Engineer: The target is a bacterial cyclase, and the binder is a 94-residue minibinder.

Target sequence: MEGTVRTSETSAAPDVVFAVAADLNAYPEWATGVAAVEVLDTDDAGRAQRARFEVDGFIKRISYELVYEYDHPHRIAWRAVPGDDIKDMEGYYEFRAREDGGTDIVYALRVETAFAVPGFLRRQAEKQIVQAALRGLRRRAEEQGAR

Starting binder sequence: NQEEKDEEVMMMLIIALIMAQMAATTMADGDDDDEEDFEDFLEEFREYLEELLEENEDDEVIREMVRRAMEELRRIAERAERFMRRRRRRRRHQ

A model of the two together, with the target as the first chain:
């Protein structure tokens, strides 16, 4: 997968970080730019398997559906169903336990829009989306892990 | 048509400048990787602006948009450079 990859770290334990990242219905509360999420299907573990997202894009509000796969508590991966706004999207979180009990987080994302965008701008948008997501995820997970 | 092209270029330039400002803000709070990414983005943005000038010699609207974008991008880069110099100095003393 080509795209943007970033890493971050948090004091929250891997299963706490995984739980925040897997709770798609809560994303509008903390994930910058996410206006709404609708879980369409769940797997046998009760985790979202398909979901529709509405996000505030740079050019316009965009809508897309993602299909998810999970390897608890190590990995969450997704891929877009091709649609009117997003032609392709794929990404993943990986959660790696640290010796101190915290988590190293890897976030990878690649997006291909249905409308033309200069390549450098698309790459920068991916980087900014990933950075904002990592900041929000860290903050949310640390809040819940303090319990 | 030409009016639609002018509007698309304007929109792309406005978005690119917003992204440049956000990248500069992130770089000020981030680490060395963010600094390198910001510098790469600036260079690619400058290249894109130069290409617009080359491809639109007869479009005064686009050329003025590019001129203004270059000036604004320079301001963003100068502010970011000052933050980078202060940050590097503090890290050496820790």
């Amino acid at each position: 997968m080509e795209g943007t990859v970033r890493t971050s770290e948090t004091s929250a334990a891997p299963d706490v970080v995984f739980a925040v990242a897997a709770d798609l219905n809560a994303y509008p509360e903390w994930a910058t730019g996410v206006a709404a999420v609708e879980v369409l299907d769940t797997d046998d573990a009760g985790r979202a398997q398909r979901a529709r997202f509405e996000v505030d894009g740079f050019i316009k509000r965009i809508s897309y559906e993602l299909v998810y796969e999970y390897d608890h508590p190590h990995r969450i991966a997704w891929r877009a169903v091709p649609g009117d706004d997003i032609k392709d999207m794929e990404g993943y979180y990986e959660f790696r336990a640290r010796e101190d009990g915290g988590t190293d987080i890897v976030y990878a994302l690649r997006v291909e829009t249905a409308f033309a965008v200069p390549g450098f701008l698309r790459r920068q948008a991916e980087k900014q989306i990933v950075q904002a997501a990592l900041r929000g995820l860290r903050r949310r997970a640390e809040e819940q892990g303090a319990r | 048509n030409q009016e639609e092209k002018d509007e698309e270029v304007m929109m792309m330039l406005i978005i690119a400048l917003i992204m440049a400002q956000m990248a500069a803000t992130t770089m000020a709070d981030g680490d060395d990787d963010d600094e390198e990414d910001f510098e790469d983005f600036l260079e690619e943005f400058r290249e894109y602006l130069e290409e617009l000038l080359e491809e639109n010699e007869d479009d005064e609207v686009i050329r003025e948009m590019v001129r203004r974008a270059m000036e604004e991008l320079r301001r963003i880069a100068e502010r970011a450079e000052r933050f980078m110099r202060r940050r590097r100095r503090r890290r050496r003393h820790q």

All structures here are computer models, and whether a swap strengthens, weakens or preserves binding is also a computed judgement, not a measurement.

The first design makes two swaps in the binder's first helix, Met12 to Phe and Ile18 to Lys. Met12 rests against the target's Pro118, while Ile18 has no steady partner on the target. Imagine a binder that differs from the start only by these two. How would its affinity compare?

Analyst: Higher than the starting design's, by prediction, so both swaps are carried forward. Phe12 now reaches the target's Val117, Pro118 and Leu121. Lys18 lies against the target's Phe58 and its side chain hydrogen-bonds to that residue's backbone. A likely reason is that a larger nonpolar side chain covers more of a nonpolar patch, but the two swaps arrive together, so neither earns the credit alone.

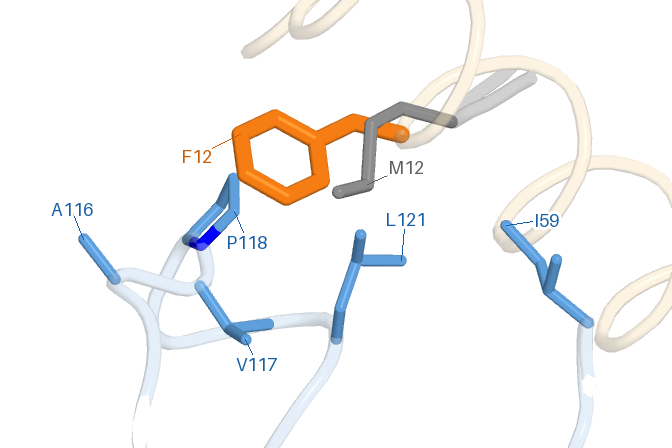
Met12 to Phe in the binder, with the old side chain gray, the new one orange and the target's Ile59, Ala116, Val117, Pro118 and Leu121 blue. These views use one predicted model apiece and draw its polar contacts as dashes; the text follows the consensus of the predictions, so the two can differ.

Engineer: Next, Ala16 to Leu and Lys18 to Arg. Ala16, also on the first helix, only grazes the target's Phe120 and Leu121; Lys18 has the Phe58 contacts you just described. Tell me if this pair compromises binding.

Analyst: Yes, the model expects binding to be badly compromised, and the best design so far stays as it was. Leu16 actually gains fuller contact with the target's Phe120 and Leu121. Arg18, though, holds no steady contact, and the binder's Phe41 loses its touch on Leu121. Arginine keeps lysine's positive charge, so charge alone is probably not what matters at position 18. The pair doesn't show which swap does the damage.

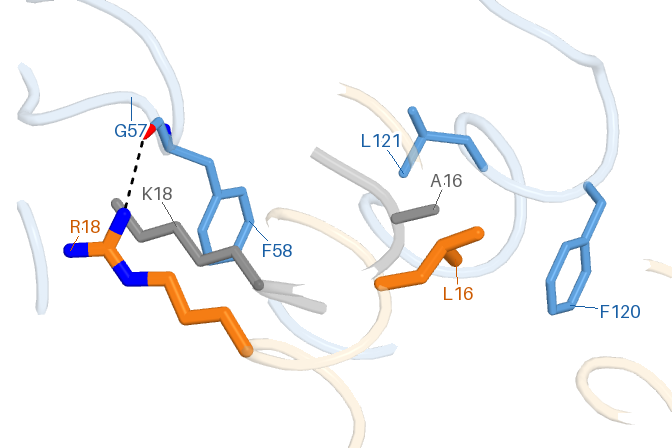
Ala16 to Leu and Lys18 to Arg in the binder, beside the target's Gly57, Phe58, Phe120 and Leu121.

Engineer: Now a single swap on the second helix, Asp40 to Glu. Asp40 has no steady contact with the target. Should it go into the affinity-maturation round?

Analyst: Yes; it is predicted to improve binding, and Glu40 joins the best design so far. The new side chain forms a salt bridge with the target's Lys127, and the binder's Ala16 also settles against Phe120. Glutamate carries the same charge as aspartate on a longer side chain, which probably lets it reach the lysine.

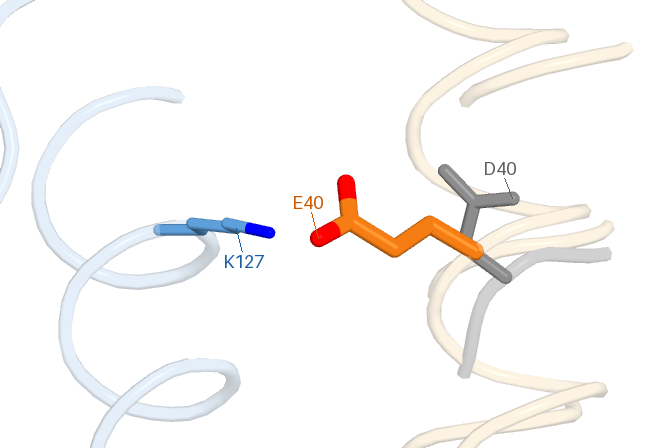
Asp40 to Glu in the binder, beside the target's Lys127.

Engineer: The same kind of swap, then, elsewhere on the second helix: Asp33 to Glu. Asp33 has no steady target contact either. How would the affinity compare with that of the best design so far?

Analyst: Comparable, according to the prediction, so Asp33 stays. Glu33 does pick up a salt bridge with the target's Arg6, while the binder's Phe41 loses its contact with Leu121. That loss may offset the gain, though the contacts don't settle it.

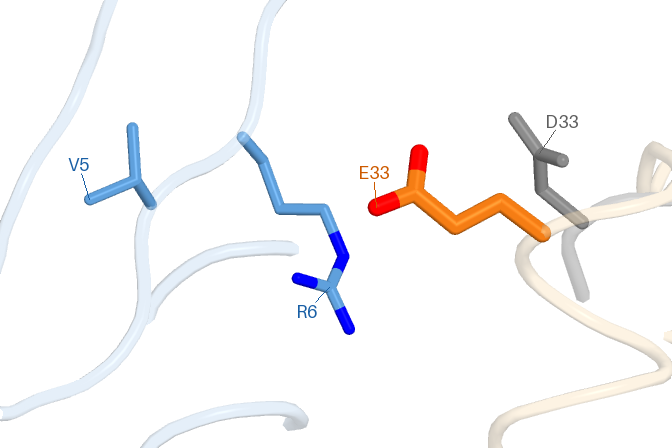
Asp33 to Glu in the binder, beside the target's Val5 and Arg6.

Engineer: Two aromatic swaps together: Phe12 to Tyr on the first helix and Tyr48 to Phe on the second. Phe12 covers the target's Val117, Pro118 and Leu121; Tyr48 lies on Pro118 and Phe120. Does the pair compromise binding?

Analyst: No, binding is expected to stay intact, roughly unchanged, and the best design so far keeps Phe12 and Tyr48. Tyr12 gives up Val117 but its side chain hydrogen-bonds to the backbone of the target's Ala116. Phe48 keeps both of its predecessor's contacts, and the binder's Asp34 gains a salt bridge with Arg135. Both positions remain aromatic and largely nonpolar, which probably explains the small effect.

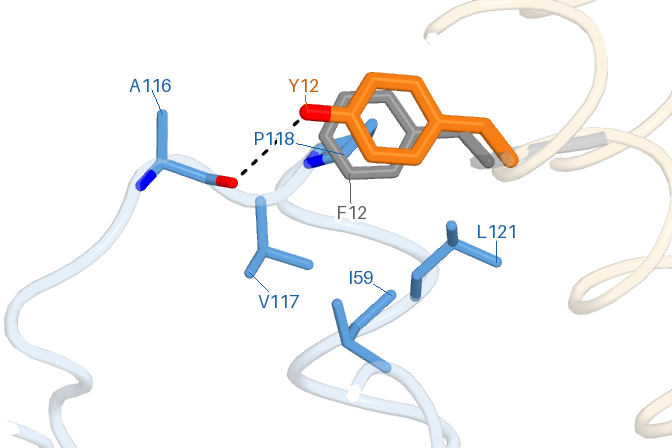
Phe12 to Tyr in the binder, beside the target's Ile59, Ala116, Val117, Pro118 and Leu121.

Engineer: Position 48 by itself now, Tyr48 to His. The tyrosine still sits against the target's Pro118 and Phe120. Should this one go into the maturation round?

Analyst: No; it is predicted to undermine binding severely, and Tyr48 remains. His48 keeps Phe120 but loses Pro118. Nearby, the binder's Phe12 drops Val117, and Ala16 trades Phe120 for Leu121. Histidine's ring is smaller and more polar than tyrosine's, so it probably suits this nonpolar patch less well.

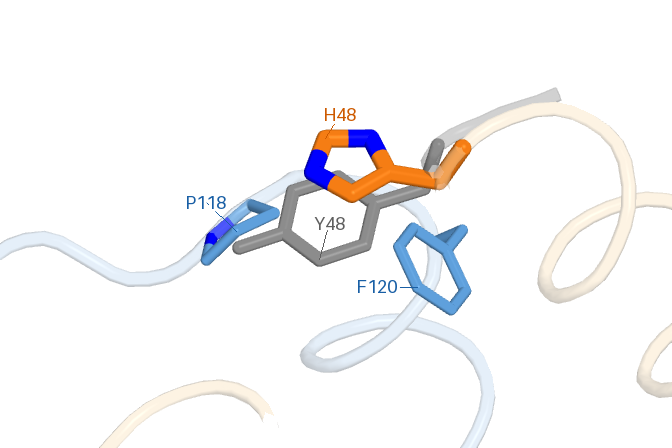
Tyr48 to His in the binder, beside the target's Pro118 and Phe120.

Engineer: Another single swap on the second helix, Phe41 to Ala. Phe41 covers the target's Phe120, Leu121 and Gln124. Imagine that as the only difference. How does the affinity compare?

Analyst: Much lower, in the model's judgement, so Phe41 stays. Ala41 does no more than graze Gln124. The binder's Asp34 exchanges a hydrogen bond to Gln131 for a salt bridge with Arg135, and Thr26 also meets Arg135, but Met22 loses Gln128. The simplest inference is that alanine is too small to replace the nonpolar contact the phenyl ring makes.

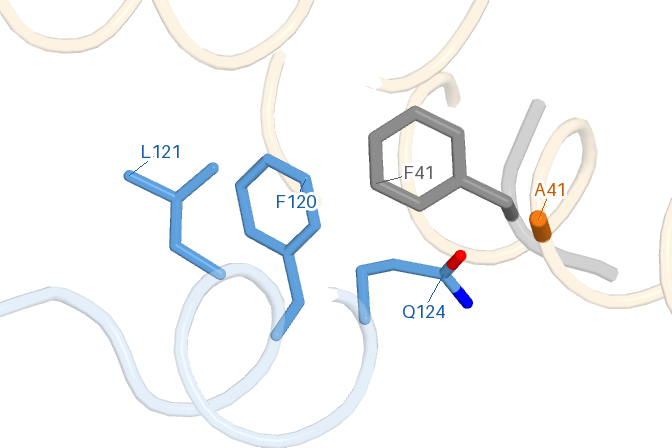
Phe41 to Ala in the binder, beside the target's Phe120, Leu121 and Gln124.

Engineer: Back to the first helix for Met19 to Leu with Met22 to Asn. Met19 touches the target's Phe58, Leu121, Gln124, Ala125 and Gln128, and its backbone hydrogen-bonds to Gln128. Met22 touches Phe58 and Gln128. Tell me if the pair compromises binding.

Analyst: It doesn't; the prediction is that it strengthens binding, and both swaps are carried forward. Leu19 keeps every contact of the methionine, including the backbone hydrogen bond. Asn22 leaves Phe58 and hydrogen-bonds to Gln128. The binder's Met11 gains Phe115 and Lys18 fits closer to Phe58, while Ala16 loses Phe120 and Glu40 loses its salt bridge with Lys127. With gains and losses on both sides, the contacts don't say which swap helps.

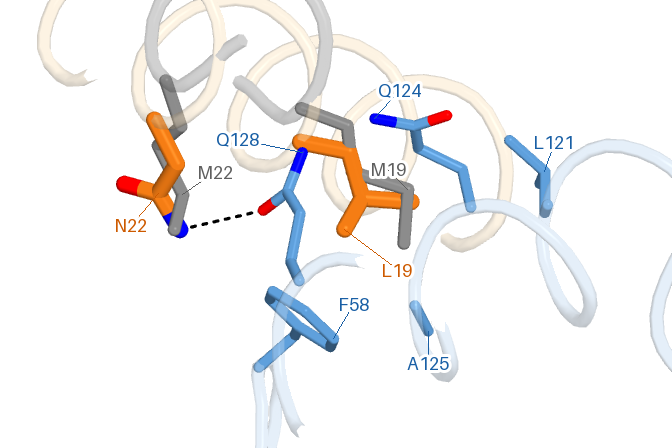
Met19 to Leu and Met22 to Asn in the binder, beside the target's Phe58, Leu121, Gln124, Ala125 and Gln128.

Engineer: Next, Leu19 to Tyr and Phe41 to Ile. Leu19 has the broad contacts just listed, and Phe41 still covers the target's Phe120, Leu121 and Gln124. Should the pair go into the maturation round?

Analyst: No; binding is predicted to fall sharply, and the best design so far is unchanged. Tyr19 touches the same target residues but loses the backbone hydrogen bond to Gln128. Ile41 keeps only Gln124. New contacts from the binder's Ala16, Glu40 and Glu44 don't rescue the design. Isoleucine is nonpolar but has no aromatic ring, so the loss of Phe41 is a plausible cause, though Tyr19 may share the blame.

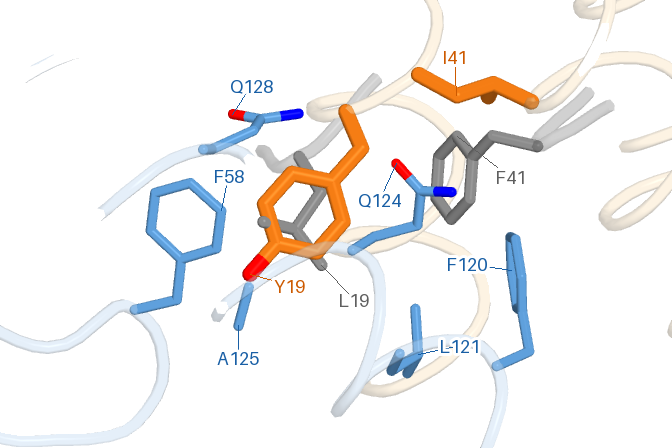
Leu19 to Tyr and Phe41 to Ile in the binder, beside the target's Phe58, Phe120, Leu121, Gln124, Ala125 and Gln128.

Engineer: Now Phe12 to Leu and Asn22 to Leu. Phe12 currently meets the target's Phe115, Val117 and Pro118; Asn22 hydrogen-bonds to Gln128. How would the affinity compare?

Analyst: About the same, as far as the model can tell, so Phe12 and Asn22 stay. Leu12 meets the same three target residues. Leu22 gives up the hydrogen bond and lies against Phe58 and Gln128 instead. The binder's Leu19 loses its hold on Gln128, while Thr26 gains a hydrogen bond to it. Leucine is also nonpolar, which probably makes it an adequate stand-in at position 12.

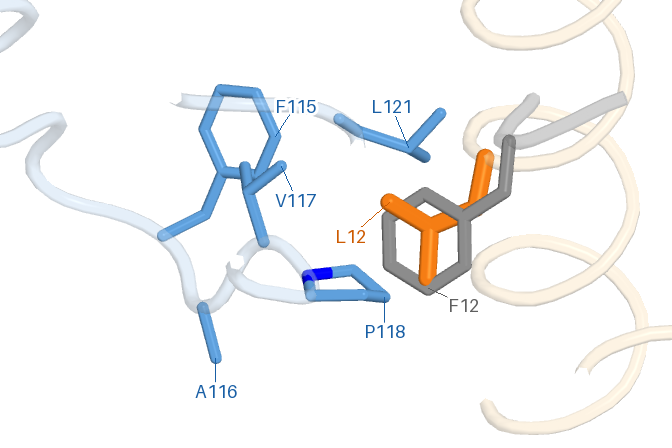
Phe12 to Leu in the binder, beside the target's Phe115, Ala116, Val117, Pro118 and Leu121.

Engineer: Then Leu19 to Asp with Asp34 to Glu. Leu19 has its broad nonpolar contacts, and Asp34, on the second helix, makes a hydrogen bond to the target's Gln131 and a salt bridge with Arg135. Is binding compromised?

Analyst: Yes, heavily, by prediction, and neither swap is kept. Asp19 holds on to Gln124 alone. Glu34 retains the salt bridge with Arg135 and rests against Gln131. A charged side chain is a poor match for nonpolar neighbors such as Phe58 and Leu121, so Asp19 is the likelier culprit, though the pair doesn't prove it.

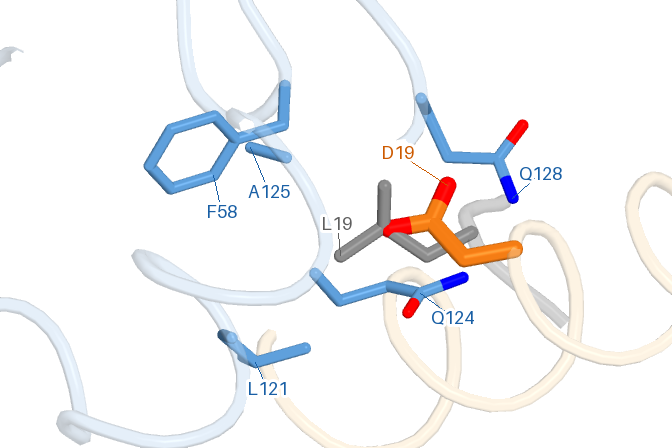
Leu19 to Asp in the binder, beside the target's Phe58, Leu121, Gln124, Ala125 and Gln128.

Engineer: What about Ile15 to Val and Phe41 to Pro? Ile15, on the first helix, lightly touches the target's Phe58 and Leu121; Phe41 has its usual three partners. Should they go into the maturation round?

Analyst: No; the pair is predicted to weaken binding, and the best design so far stands. Val15 meets Ile59 and Leu121, but Pro41 has no steady contact. The whole modelled placement moves, costing the binder's Asp37 its salt bridge with Arg6 and Glu44 its salt bridge with Arg123. Proline generally fits poorly inside a helix, which may add to the loss of the phenyl ring.

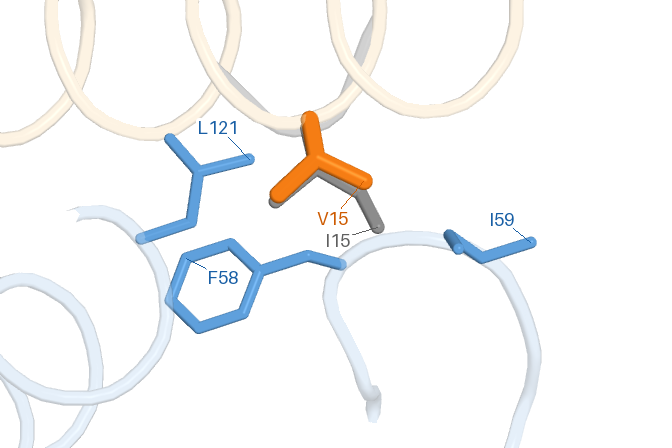
Ile15 to Val in the binder, beside the target's Phe58, Ile59 and Leu121.

Engineer: Next, Lys18 to Val and Phe45 to Leu. Lys18 lies on the target's Phe58 and hydrogen-bonds to its backbone; Phe45, on the second helix, sits against Phe120. How does the affinity compare with the best design so far?

Analyst: Lower, the prediction says, so both original residues stay. Val18 still touches Phe58 but the hydrogen bond is gone, as valine's side chain has no polar group to make one. Leu45 still meets Phe120. The lost hydrogen bond is a reasonable suspect, but the swap at 45 can't be excluded.

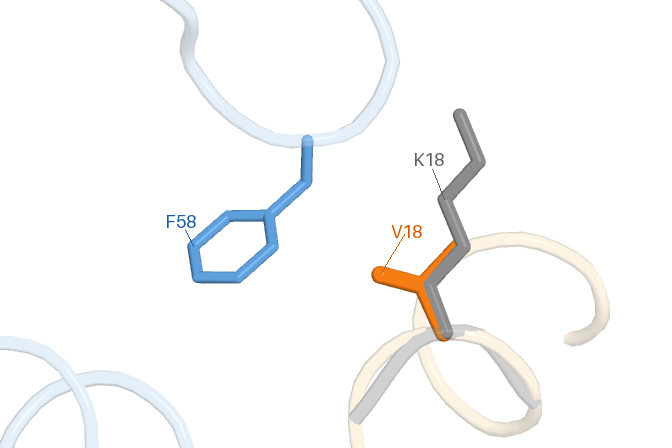
Lys18 to Val in the binder, beside the target's Phe58.

Engineer: Lys18 to Arg again, this time with Leu19 to Val. Lys18 has the same Phe58 contacts, and Leu19 its broad set plus the backbone hydrogen bond to Gln128. Does this pair compromise binding?

Analyst: Yes, severely, according to the model, and the best design so far is unchanged. The prediction doesn't settle on a trustworthy placement for this design, so there are no new contacts to interpret, and no reason can be read from them.

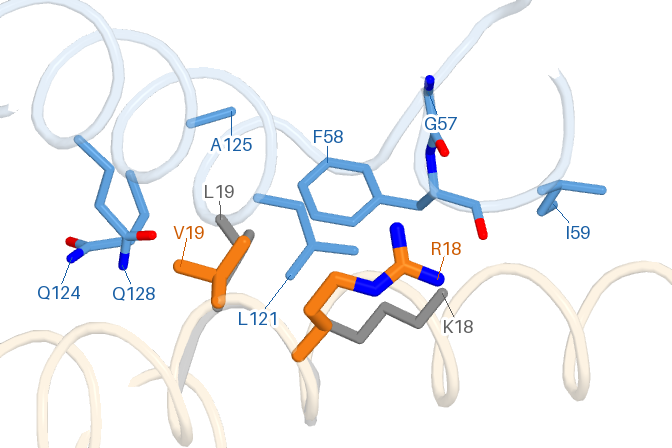
Lys18 to Arg and Leu19 to Val, laid onto the earlier design's pose, beside the target's Gly57, Phe58, Ile59, Leu121, Gln124, Ala125 and Gln128.

Engineer: Positions 18 and 45 together again: Lys18 to Leu and Phe45 to Trp. The old contacts are the ones on Phe58 and Phe120. Should these go into the maturation round?

Analyst: No; binding is predicted to drop by a large margin, and Lys18 and Phe45 remain. Leu18 touches Phe58 without the hydrogen bond, and Trp45 still meets Phe120. Leucine, like valine, can't replace lysine's polar contact, which may be part of the cause. The contribution of the bulkier Trp45 can't be separated.

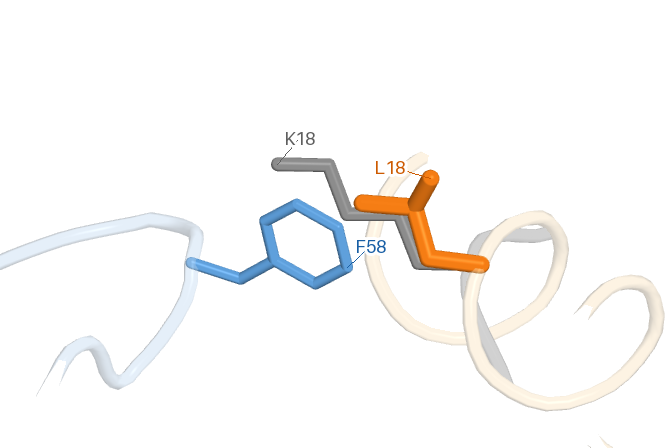
Lys18 to Leu in the binder, beside the target's Phe58.

Engineer: Now Asp34 to Glu with Tyr48 to Phe, both on the second helix. Asp34 bonds to the target's Gln131 and Arg135, and Tyr48 covers Pro118 and Phe120. How would the affinity compare?

Analyst: Higher, by prediction, and both swaps enter the best design so far. Glu34 keeps the salt bridge with Arg135 and lies against Gln131. Phe48 keeps Pro118 and Phe120, and the binder's Glu40 regains its salt bridge with Lys127. Phenylalanine is less polar than tyrosine, which may suit the patch, but the credit belongs to the pair.

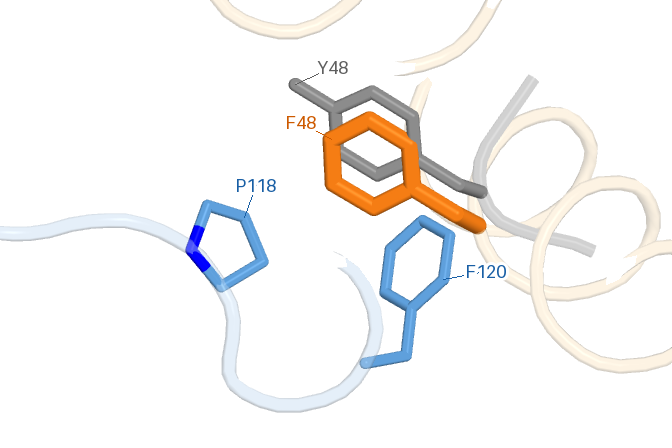
Tyr48 to Phe in the binder, beside the target's Pro118 and Phe120.

Engineer: And Ile15 to Phe with Ala28 to Met? Ile15 touches the target's Ile59 and Leu121, while Ala28 has no steady contact. Tell me if binding is compromised.

Analyst: No, it is predicted to hold roughly level, so neither swap is adopted. Phe15 spreads over Phe58, Ile59, Val117, Leu121 and Ala125, but Met28 still finds nothing steady. Meanwhile the binder's Glu34 loses both Gln131 and Arg135. The larger ring's gains may be offset by those losses.

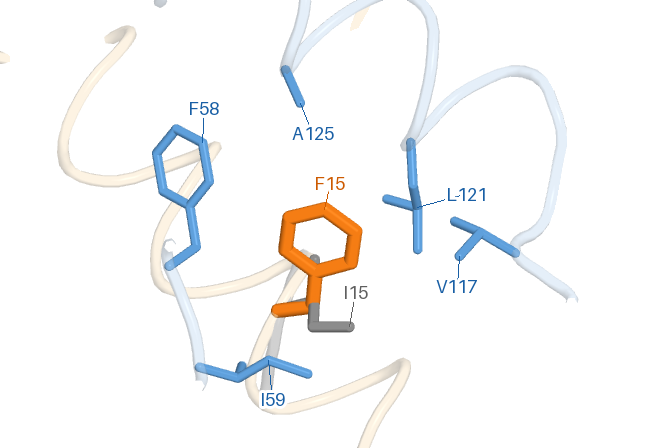
Ile15 to Phe in the binder, beside the target's Phe58, Ile59, Val117, Leu121 and Ala125.

Engineer: Which design finishes as the best, and what does it carry?

Analyst: The one that added Glu34 and Phe48. Relative to the start it has Phe12, Lys18, Leu19, Asn22, Glu34, Glu40 and Phe48, and its predicted binding is far stronger. Whether it binds in reality is unknown.

Final binder sequence: NQEEKDEEVMMFLIIALKLAQNAATTMADGDDDEEEDFEEFLEEFREFLEELLEENEDDEVIREMVRRAMEELRRIAERAERFMRRRRRRRRHQ

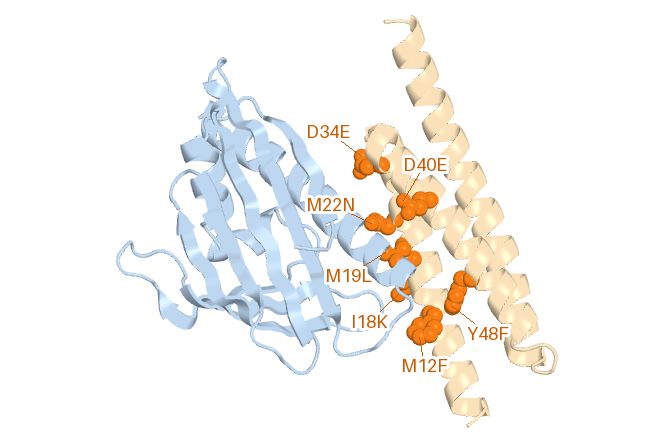
The whole final complex, with the target pale blue, the binder pale orange and the side chains that differ from the start shown as orange spheres.

Engineer: So what does this target want from a binder?

Analyst: The predictions favor a nonpolar core flanked by well-placed charges. On the second helix, keep Phe41 against the target's Phe120, Leu121 and Gln124: alanine alone is predicted to be very costly, and the designs with isoleucine or proline there also do worse. Position 48 favors Phe or Tyr over Pro118 and Phe120, and His is best avoided. Phe45 also covers Phe120; both designs that replace it fare worse, but Lys18 changes in each.

On the first helix, position 12 needs a nonpolar side chain near Val117 and Pro118, and Phe, Tyr and Leu all seem workable. Leu19 sits among Phe58, Leu121 and Ala125, and the designs with Tyr, Asp or Val there all do much worse, always alongside a second swap. Lys18 is worth keeping for its contacts with Phe58: Arg, Val and Leu each appear only in weaker designs, though never alone. Position 22 seems more forgiving, with Asn and Leu both tolerated.

Around that core, the target's Arg6, Arg123, Lys127 and Arg135 favor acidic partners: Asp37, Glu44, Glu40 and Glu34. Only Glu40 has a predicted gain from a swap tested alone, and its salt bridge comes and goes between models. Glu33 shows that an added salt bridge need not improve predicted binding. Extra contact is no guarantee either, as Leu16 and Phe15 illustrate, so a swap is best judged by what the rest of the interface gives up for it.